# Editing a two-helix minibinder against a nucleotidyltransferase domain

A surface that mixes exposed hydrocarbon with charged groups poses a chemical problem: a binder must cover the greasy parts while compensating any charge it shields from water. The site on this target, a bacterial polymerase beta nucleotidyltransferase domain-containing protein, was such a surface. Isoleucines and glutamates lay together along a helix, beside a strand bearing an aspartate and an arginine.

Target sequence: MKIKKYLINNDEKDKILESIKCILNSMPEIIFAYVHGSFLEPKGFGDIDIAVYLKDENFSDKIINYEIELEIKLEEKLKYPVDVRVLNFAPLSFQYQTIKSGILLVEKDGDRRVEFQTRTLDFYFDFAPFRKQYLKEVLRLGD

Starting binder, 63 residues: DEDEEESEKEIIFKRLLDLLTEIINKILPAIKVDDSEWQYEIKMFLKGKVKDLLKIFKEFLRQ

This is the structural model for those sequences.
């Protein structure tokens, strides 16, 4: 549970984003990345949420390792809590929310980023009615 | 020797990271949560706890 919220001005937020951009650009396995979540909002944030898309599809068993190592690396540089999530295998709803409300911070391969965005939007809107129906049934059972 | 000691600490840290994350990857499917978003949220919660433990261990190694 995050207890502490940080309130910093836009100039400091911009410096933080430039530092993240430099670090992620130096990592050849990252082909694009977003910043998202409360860091983008004016009312303060508990952590810096970052979503990355990786080049290699063979990472599935090591995704958690990668996320933790990158979080620690970024936290040591930035001095704020960081949450890193790999987009490649995240749930569709997370992928959609990242595209919808996040800001593209790194883009090394624009064609692959556009392909990811297009595919995510296509799948999300095709499944939206079924997802609503499923959640309604789960919530009835949770009562 | 300082470089060698730091290399040994990094190896130990990486082995502990591998062990703890392997536990997550093997335990989570056994819980049998049908909702993939719920399973992902549990995984992210466990990831946070593993990170907390690793940070404590890393601080211990500096002493």
């Amino acid at each position: 549970m995050k207890i502490k919220k940080y309130l910093i001005n836009n100039d400091e937020k911009d410096k933080i984003l430039e530092s993240i951009k430099c670090i992620l650009n130096s990592m050849p396995e990252i082909i694009f990345a977003y910043v998202h979540g409360s860091f983008l909002e004016p009312k303060g944030f508990g952590d810096i949420d970052i979503a990355v898309y990786l080049k290699d599809e063979n990472f599935s068993d090591k995704i958690i390792n990668y996320e933790i190592e990158l979080e620690i690396k970024l936290e040591e540089k930035l001095k704020y809590p960081v949450d890193v999530r790999v987009l490649n295998f995240a749930p569709l709803s997370f992928q959609y929310q990242t595209i919808k409300s996040g800001i593209l911070l790194v883009e090394k391969d624009g064609d692959r980023r556009v392909e990811f965005q297009t595919r995510t939007l296509d799948f999300y809107f095709d499944f939206a009615p079924f997802r609503k129906q499923y959640l309604k049934e789960v919530l009835r059972l949770g009562d | 020797d300082e470089d060698e000691e730091e290399s040994e600490k990094e190896i130990i840290f990486k082995r502990l990271l591998d062990l703890l994350t392997e536990i997550i990857n093997k335990i989570l499917p056994a819980i049998k949560v049908d909702d993939s978003e719920w399973q992902y949220e549990i995984k992210m919660f466990l990831k946070g706890k593993v990170k907390d433990l690793l940070k404590i261990f890393k601080e211990f190694l500096r002493q």

All structures and binding effects described here were inferred by computation, not observed in experiments. Each mutant carried two binder edits and was compared with the parent sequence, meaning the best design up to that point.

## 1. Tyr40Met + Lys47Gln

With Tyr40Met + Lys47Gln, the binder was predicted to rank far below the parent sequence. Both positions lay on its second helix. Tyr40 had rested against target Arg85, Ala90 and Pro91. Lys47 had lain along target Ile64, Glu67 and Ile68, formed salt bridges with Glu67, Glu71 and Asp83, and hydrogen-bonded to the Val84 backbone, despite the nearby positive charge of Arg85. The mutant could not be placed reliably on the target. Losing either the ring or the charge could have been responsible.

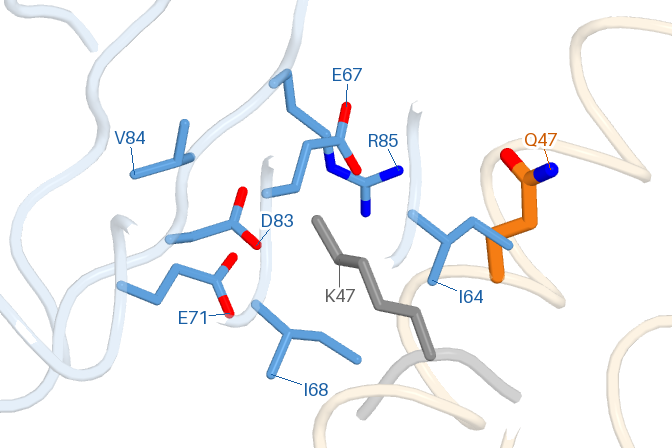
Lys47Gln, with the old side chain in gray, the new one in orange, and target residues including Glu67, Glu71 and Asp83 in blue. In every panel, a dashed line is a polar contact in that particular model; the discussion ignores those that don't recur across predictions.

## 2. Lys51Leu + Lys58His

My read on Lys51Leu + Lys58His was a large predicted loss in affinity. Farther along the second helix, Lys51 had touched target Ile68 and Ile72, paired with Glu71 and Glu75, and hydrogen-bonded to the Val82 backbone. Lys58 had paired with target Glu76. No dependable binding mode emerged, plausibly because leucine and a mostly neutral histidine offered little to these acids.

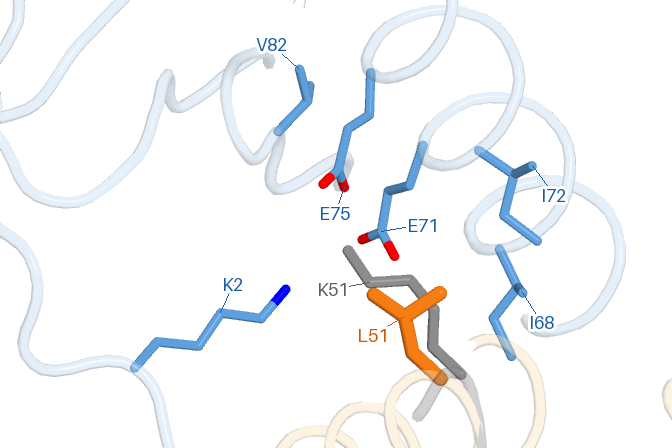
Lys51Leu with target Ile68, Glu71, Ile72, Glu75 and Val82.

## 3. Tyr40Trp + Lys43Met

Tyr40Trp + Lys43Met seemed to hurt predicted binding severely. Trp40 gave up tyrosine's packing and only grazed target Asp83 and Arg85. One turn away, Lys43 had leaned on target Ile64, whereas Met43 merely brushed Ile64 and Arg85. Larger or greasier side chains evidently did not guarantee a closer fit.

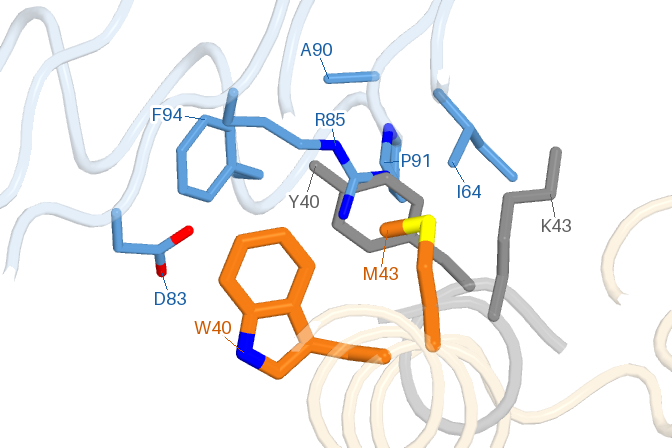
Tyr40Trp + Lys43Met with target Ile64, Asp83, Arg85, Ala90 and Pro91.

## 4. Lys14Leu + Leu54Tyr

When introduced, Lys14Leu + Leu54Tyr impaired modelled binding. On the first helix, Lys14 had packed and formed a salt bridge with target Glu69, but leucine made no lasting contact. On the second, Tyr54 reached target Ile72, where Leu54 had only skimmed Ile68.

Binder Glu41 gained a salt bridge to target Arg85, but binder Leu17 lost target Ile68 and Glu69, and binder Lys51 lost Ile72. The new contacts apparently did not repay these losses.

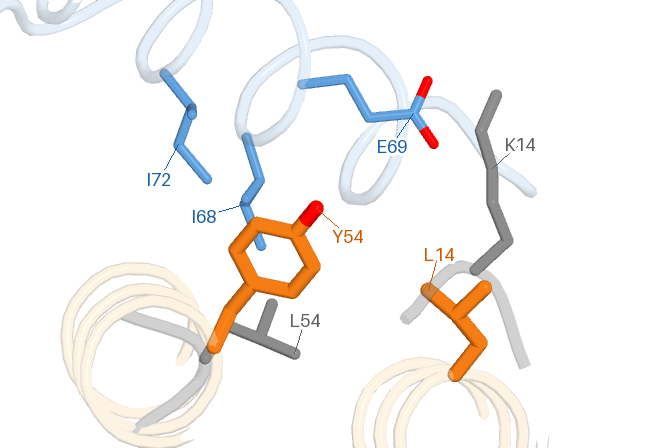
Lys14Leu + Leu54Tyr with target Ile68, Glu69 and Ile72.

## 5. Leu17His + Asp18Thr

On a quick pass, Leu17His + Asp18Thr seemed to weaken predicted binding. Leu17 had nestled against target Asn65, Ile68 and Glu69, while Asp18 had paired with Lys62 and hydrogen-bonded to Asn65. Neither replacement held on to the target.

Binder Lys14 also lost target Glu69, and binder Thr21 lost Ile64, while binder Ile24 and Leu28 picked up contacts. This suggested that the first helix had shifted once its hydrophobic and charged anchors were gone.

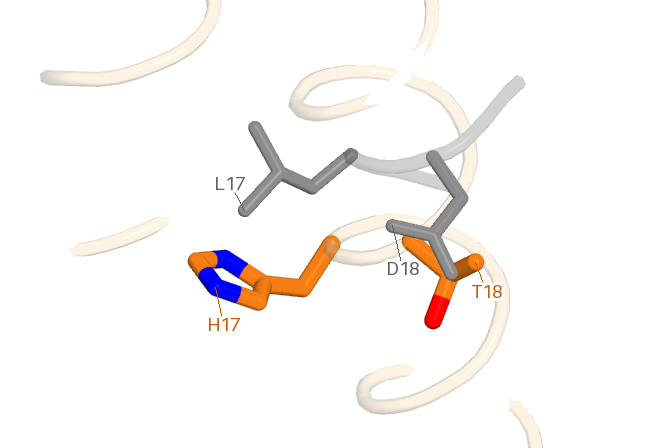
Leu17His + Asp18Thr, with the old binder overlaid on the new pose and no target residue near enough to draw.

## 6. Ser36Glu + Ile56Ala

The modelled interface of Ser36Glu + Ile56Ala was likely better than that of the parent sequence. Near the start of the second helix, Ser36 had made no persistent contact, but the longer glutamate reached target Pro91. Binder Tyr40 also gained packing against target Phe94. Position 56 stayed off the interface before and after.

Better coverage of this nonpolar patch may explain the gain, although neither edit was tested alone. Both were carried forward into the new parent sequence.

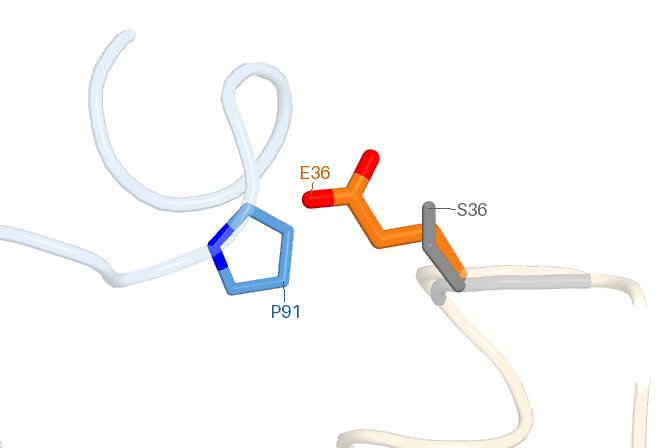
Ser36Glu with target Pro91.

## 7. Lys47Met + Lys58Pro

With Lys47Met + Lys58Pro, the binder likely ranked far below the parent sequence in predicted binding. No trustworthy complex was obtained. Methionine resembled lysine in length but could not form its salt bridges to target Glu67, Glu71 and Asp83. Proline removed the charge facing target Glu76 and could also have distorted the helix.

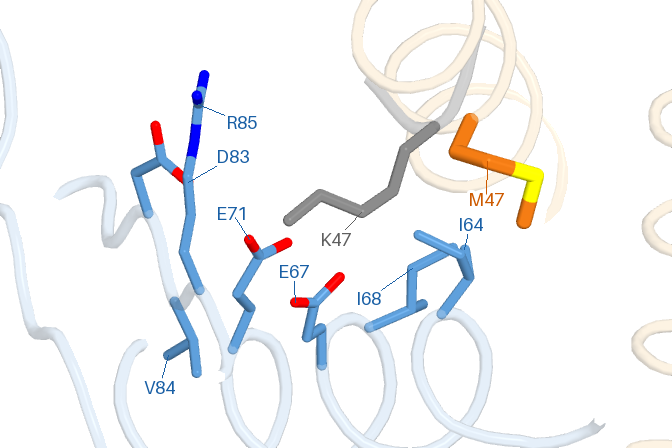
Lys47Met with target Ile64, Glu67, Ile68, Glu71 and Asp83.

## 8. Thr21Ser + Asp34Glu

My read on Thr21Ser + Asp34Glu was probably no real difference in predicted affinity. Ser21, on the first helix, lost threonine's packing against target Asn65 but kept the hydrogen bond to it and the contact with Ile64. The methyl group therefore looked dispensable. Loop position 34 engaged the target with neither acid, and the parent sequence was retained.

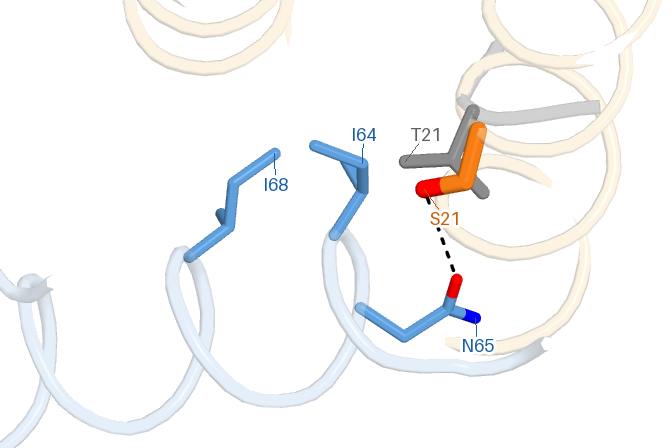
Thr21Ser with target Ile64, Asn65 and Ile68.

## 9. Lys47Arg + Lys55Arg

Lys47Arg + Lys55Arg seemed to hurt modelled binding. Arg47 reproduced all of lysine's contacts. Arg55, two turns along, kept the salt bridge to target Glu75 but lost the packing that Lys55 made on Ile72 in the parent sequence. Binder Tyr40 lost target Phe94, while binder Leu54 gained Ile68.

These small shifts did not clearly explain the decline. Arginine's broader tip may have fitted less well, and preserving charge was not enough.

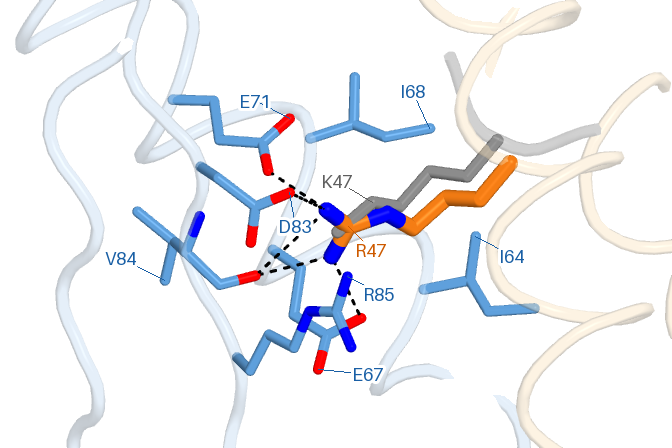
Lys47Arg with target Glu67, Glu71, Asp83 and Arg85.

## 10. Pro29Ala + Val50Ala

When introduced, Pro29Ala + Val50Ala improved predicted binding. Position 29 had no stable target contact with either residue. On the second helix, Ala50 only grazed target Ile68, which valine had packed against, but binder Leu54 now settled onto that isoleucine.

Alanine favors helices more than proline or valine does, so the gain may have come from a more regular first helix, from room for the second to seat differently, or from both. The two edits were carried forward.

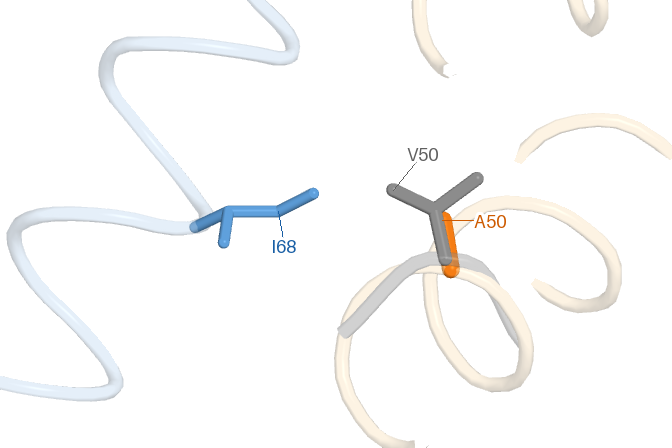
Val50Ala with target Ile68.

## 11. Tyr40Asp + Lys43Val

On a quick pass, Tyr40Asp + Lys43Val seemed to damage predicted binding badly. Asp40 formed a salt bridge with target Arg85 but surrendered the ring's packing on Arg85, Ala90, Pro91 and Phe94. The short Val43 scarcely reached target Ile64, and binder Lys51 and Leu54 both lost target Ile68. An ion pair was apparently poor compensation for so much packing.

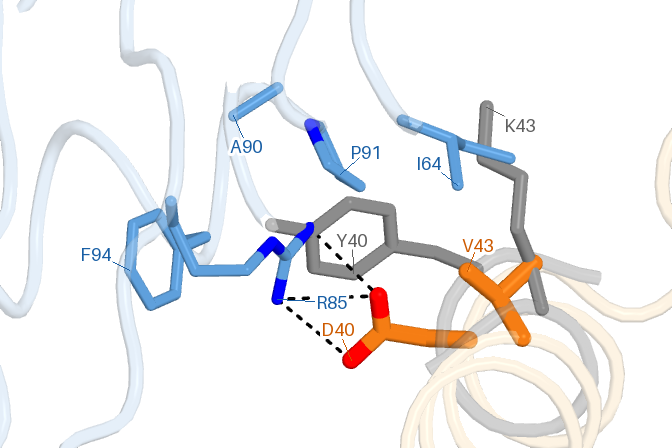
Tyr40Asp + Lys43Val with target Ile64, Arg85, Ala90, Pro91 and Phe94.

## 12. Glu37Asp + Lys55Met

The modelled interface of Glu37Asp + Lys55Met was likely about as good as that of the parent sequence, which stayed in place. Asp37, early in the second helix, kept the hydrogen bond to target Ser93. Met55 kept the packing on target Ile72 but lost the salt bridge to Glu75. That bridge seemed expendable, perhaps because binder Lys51 also paired with Glu75.

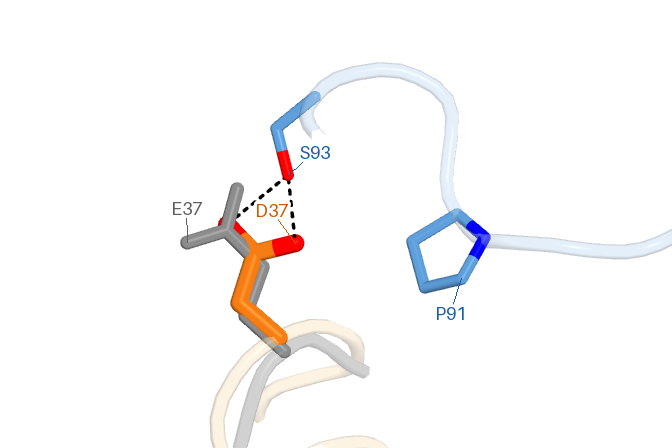
Glu37Asp with target Pro91 and Ser93.

## 13. Phe13Ile + Leu17Ala

With Phe13Ile + Leu17Ala, the binder was predicted to rank below the parent sequence. Phe13 had covered target Ile72, with which isoleucine made no sustained contact. Ala17 only brushed target Asn65, abandoning Ile68 and Glu69. Both replacements were nonpolar, so the first helix probably needed reach as well as hydrophobicity.

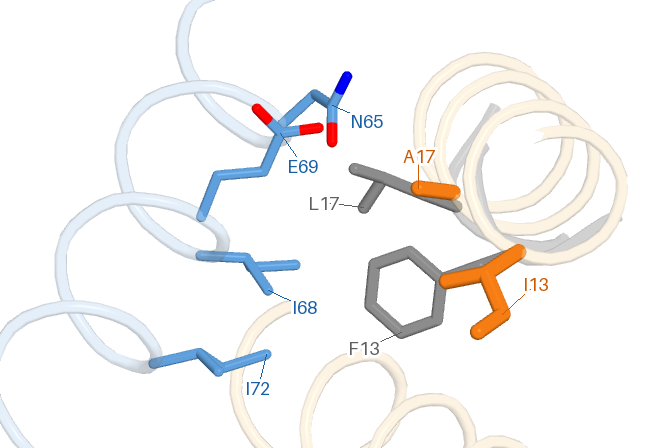
Phe13Ile + Leu17Ala with target Asn65, Ile68, Glu69 and Ile72.

## 14. Lys55Pro + Lys58Asp

My read on Lys55Pro + Lys58Asp was a steep drop in predicted affinity. The contacts these positions had made with target Ile72, Glu75 and Glu76 vanished, and binder Leu54 left target Ile68. Since methionine had been tolerated at 55, lost charge there was an unlikely cause. Proline may have disrupted the helix, and Asp58 may have been repelled by target Glu76.

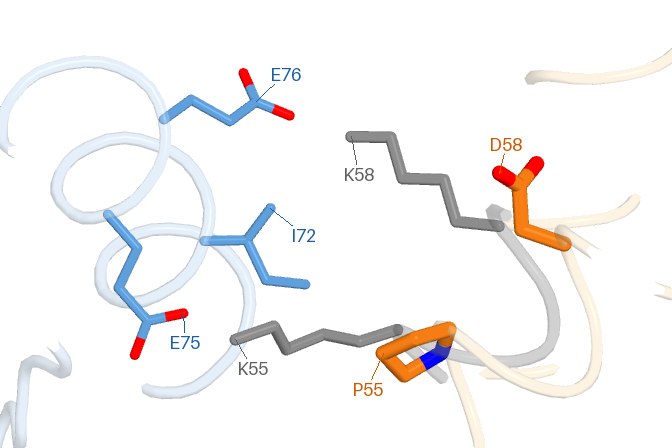
Lys55Pro + Lys58Asp with target Ile72, Glu75 and Glu76.

## 15. Glu37Asn + Lys49Met

Glu37Asn + Lys49Met seemed not to matter for predicted binding, and the parent sequence was kept. Neutral Asn37 still hydrogen-bonded to target Ser93, suggesting that this position needed a polar group rather than a charge. Position 49, on the second helix, remained clear of the target.

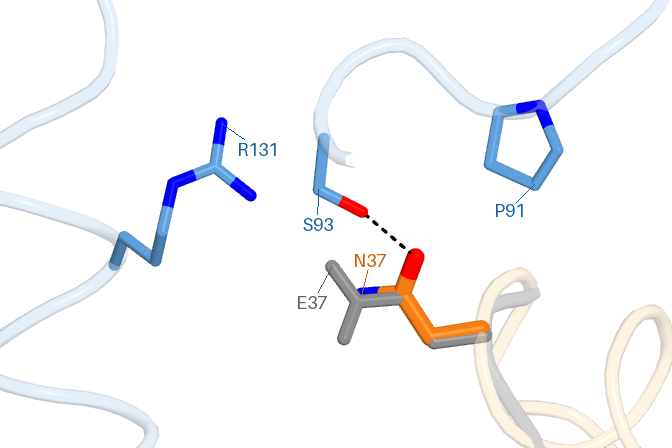
Glu37Asn with target Pro91, Ser93 and Arg131.

## 16. Ile24Met + Lys47Asp

When introduced, Ile24Met + Lys47Asp greatly impaired modelled binding. Ile24, on the first helix, had rested on target Ile64, but the mutant found no reliable placement. Asp47 would have presented a negative charge to target Glu67, Glu71 and Asp83. That was the likelier cause, since every mutant lacking a positive charge at 47 had lost a dependable pose, although Met24 could have contributed.

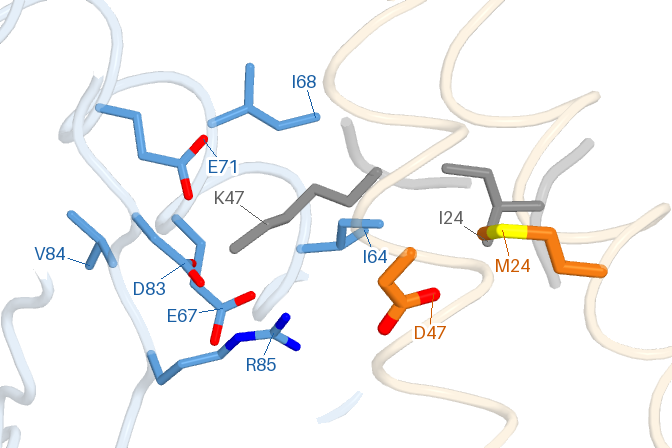
Ile24Met + Lys47Asp with target Ile64, Glu67, Glu71 and Asp83.

## What the target wanted

The best design was mutant 10, carrying Pro29Ala + Ser36Glu + Val50Ala + Ile56Ala. It was predicted to bind far better than the starting design, with a confidently modelled interface.

Final sequence: DEDEEESEKEIIFKRLLDLLTEIINKILAAIKVDDEEWQYEIKMFLKGKAKDLLKAFKEFLRQ

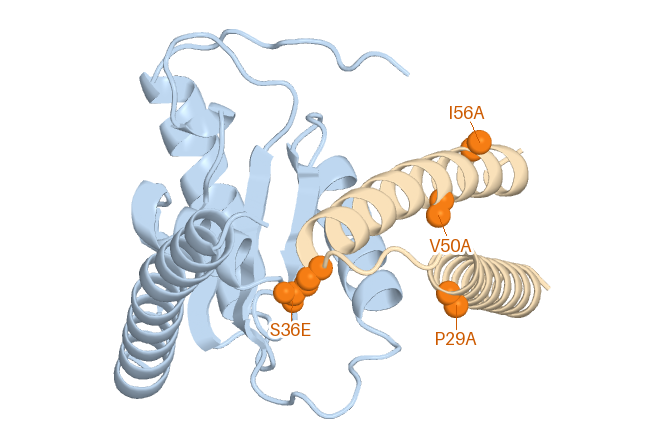
The final complex, with the target in pale blue, the binder in pale orange and side chains that differ from the start as orange spheres.

Because edits came in pairs, preferences at single positions remained inferences. The predictions favored lysines at binder positions 47, 51 and 58, facing the target's acids. Lys47 and Lys51 suited the mixed surface especially well, laying hydrocarbon over isoleucines while their charged tips reached carboxylates and backbone. Tyrosine was favored at 40, over target Arg85, Ala90, Pro91 and Phe94, with binder Glu36 and Lys43 packing on either side.

On the first helix, the predictions favored bulky Phe13 and Leu17 against target Ile72 and Ile68, with binder Lys14 and Asp18 matching target Glu69 and Lys62. Alanine at 50 accompanied packing of binder Leu54 on target Ile68. Position 21 accepted either small hydroxyl side chain, 37 took several hydrogen-bonding groups, and 55 tolerated a long neutral chain.

The predictions argued against neutralizing or reversing the charge at 47, 51 or 58, swapping lysines wholesale for arginine, trading broad packing for a lone salt bridge, shrinking the first helix's hydrophobic anchors, and placing proline in the second helix.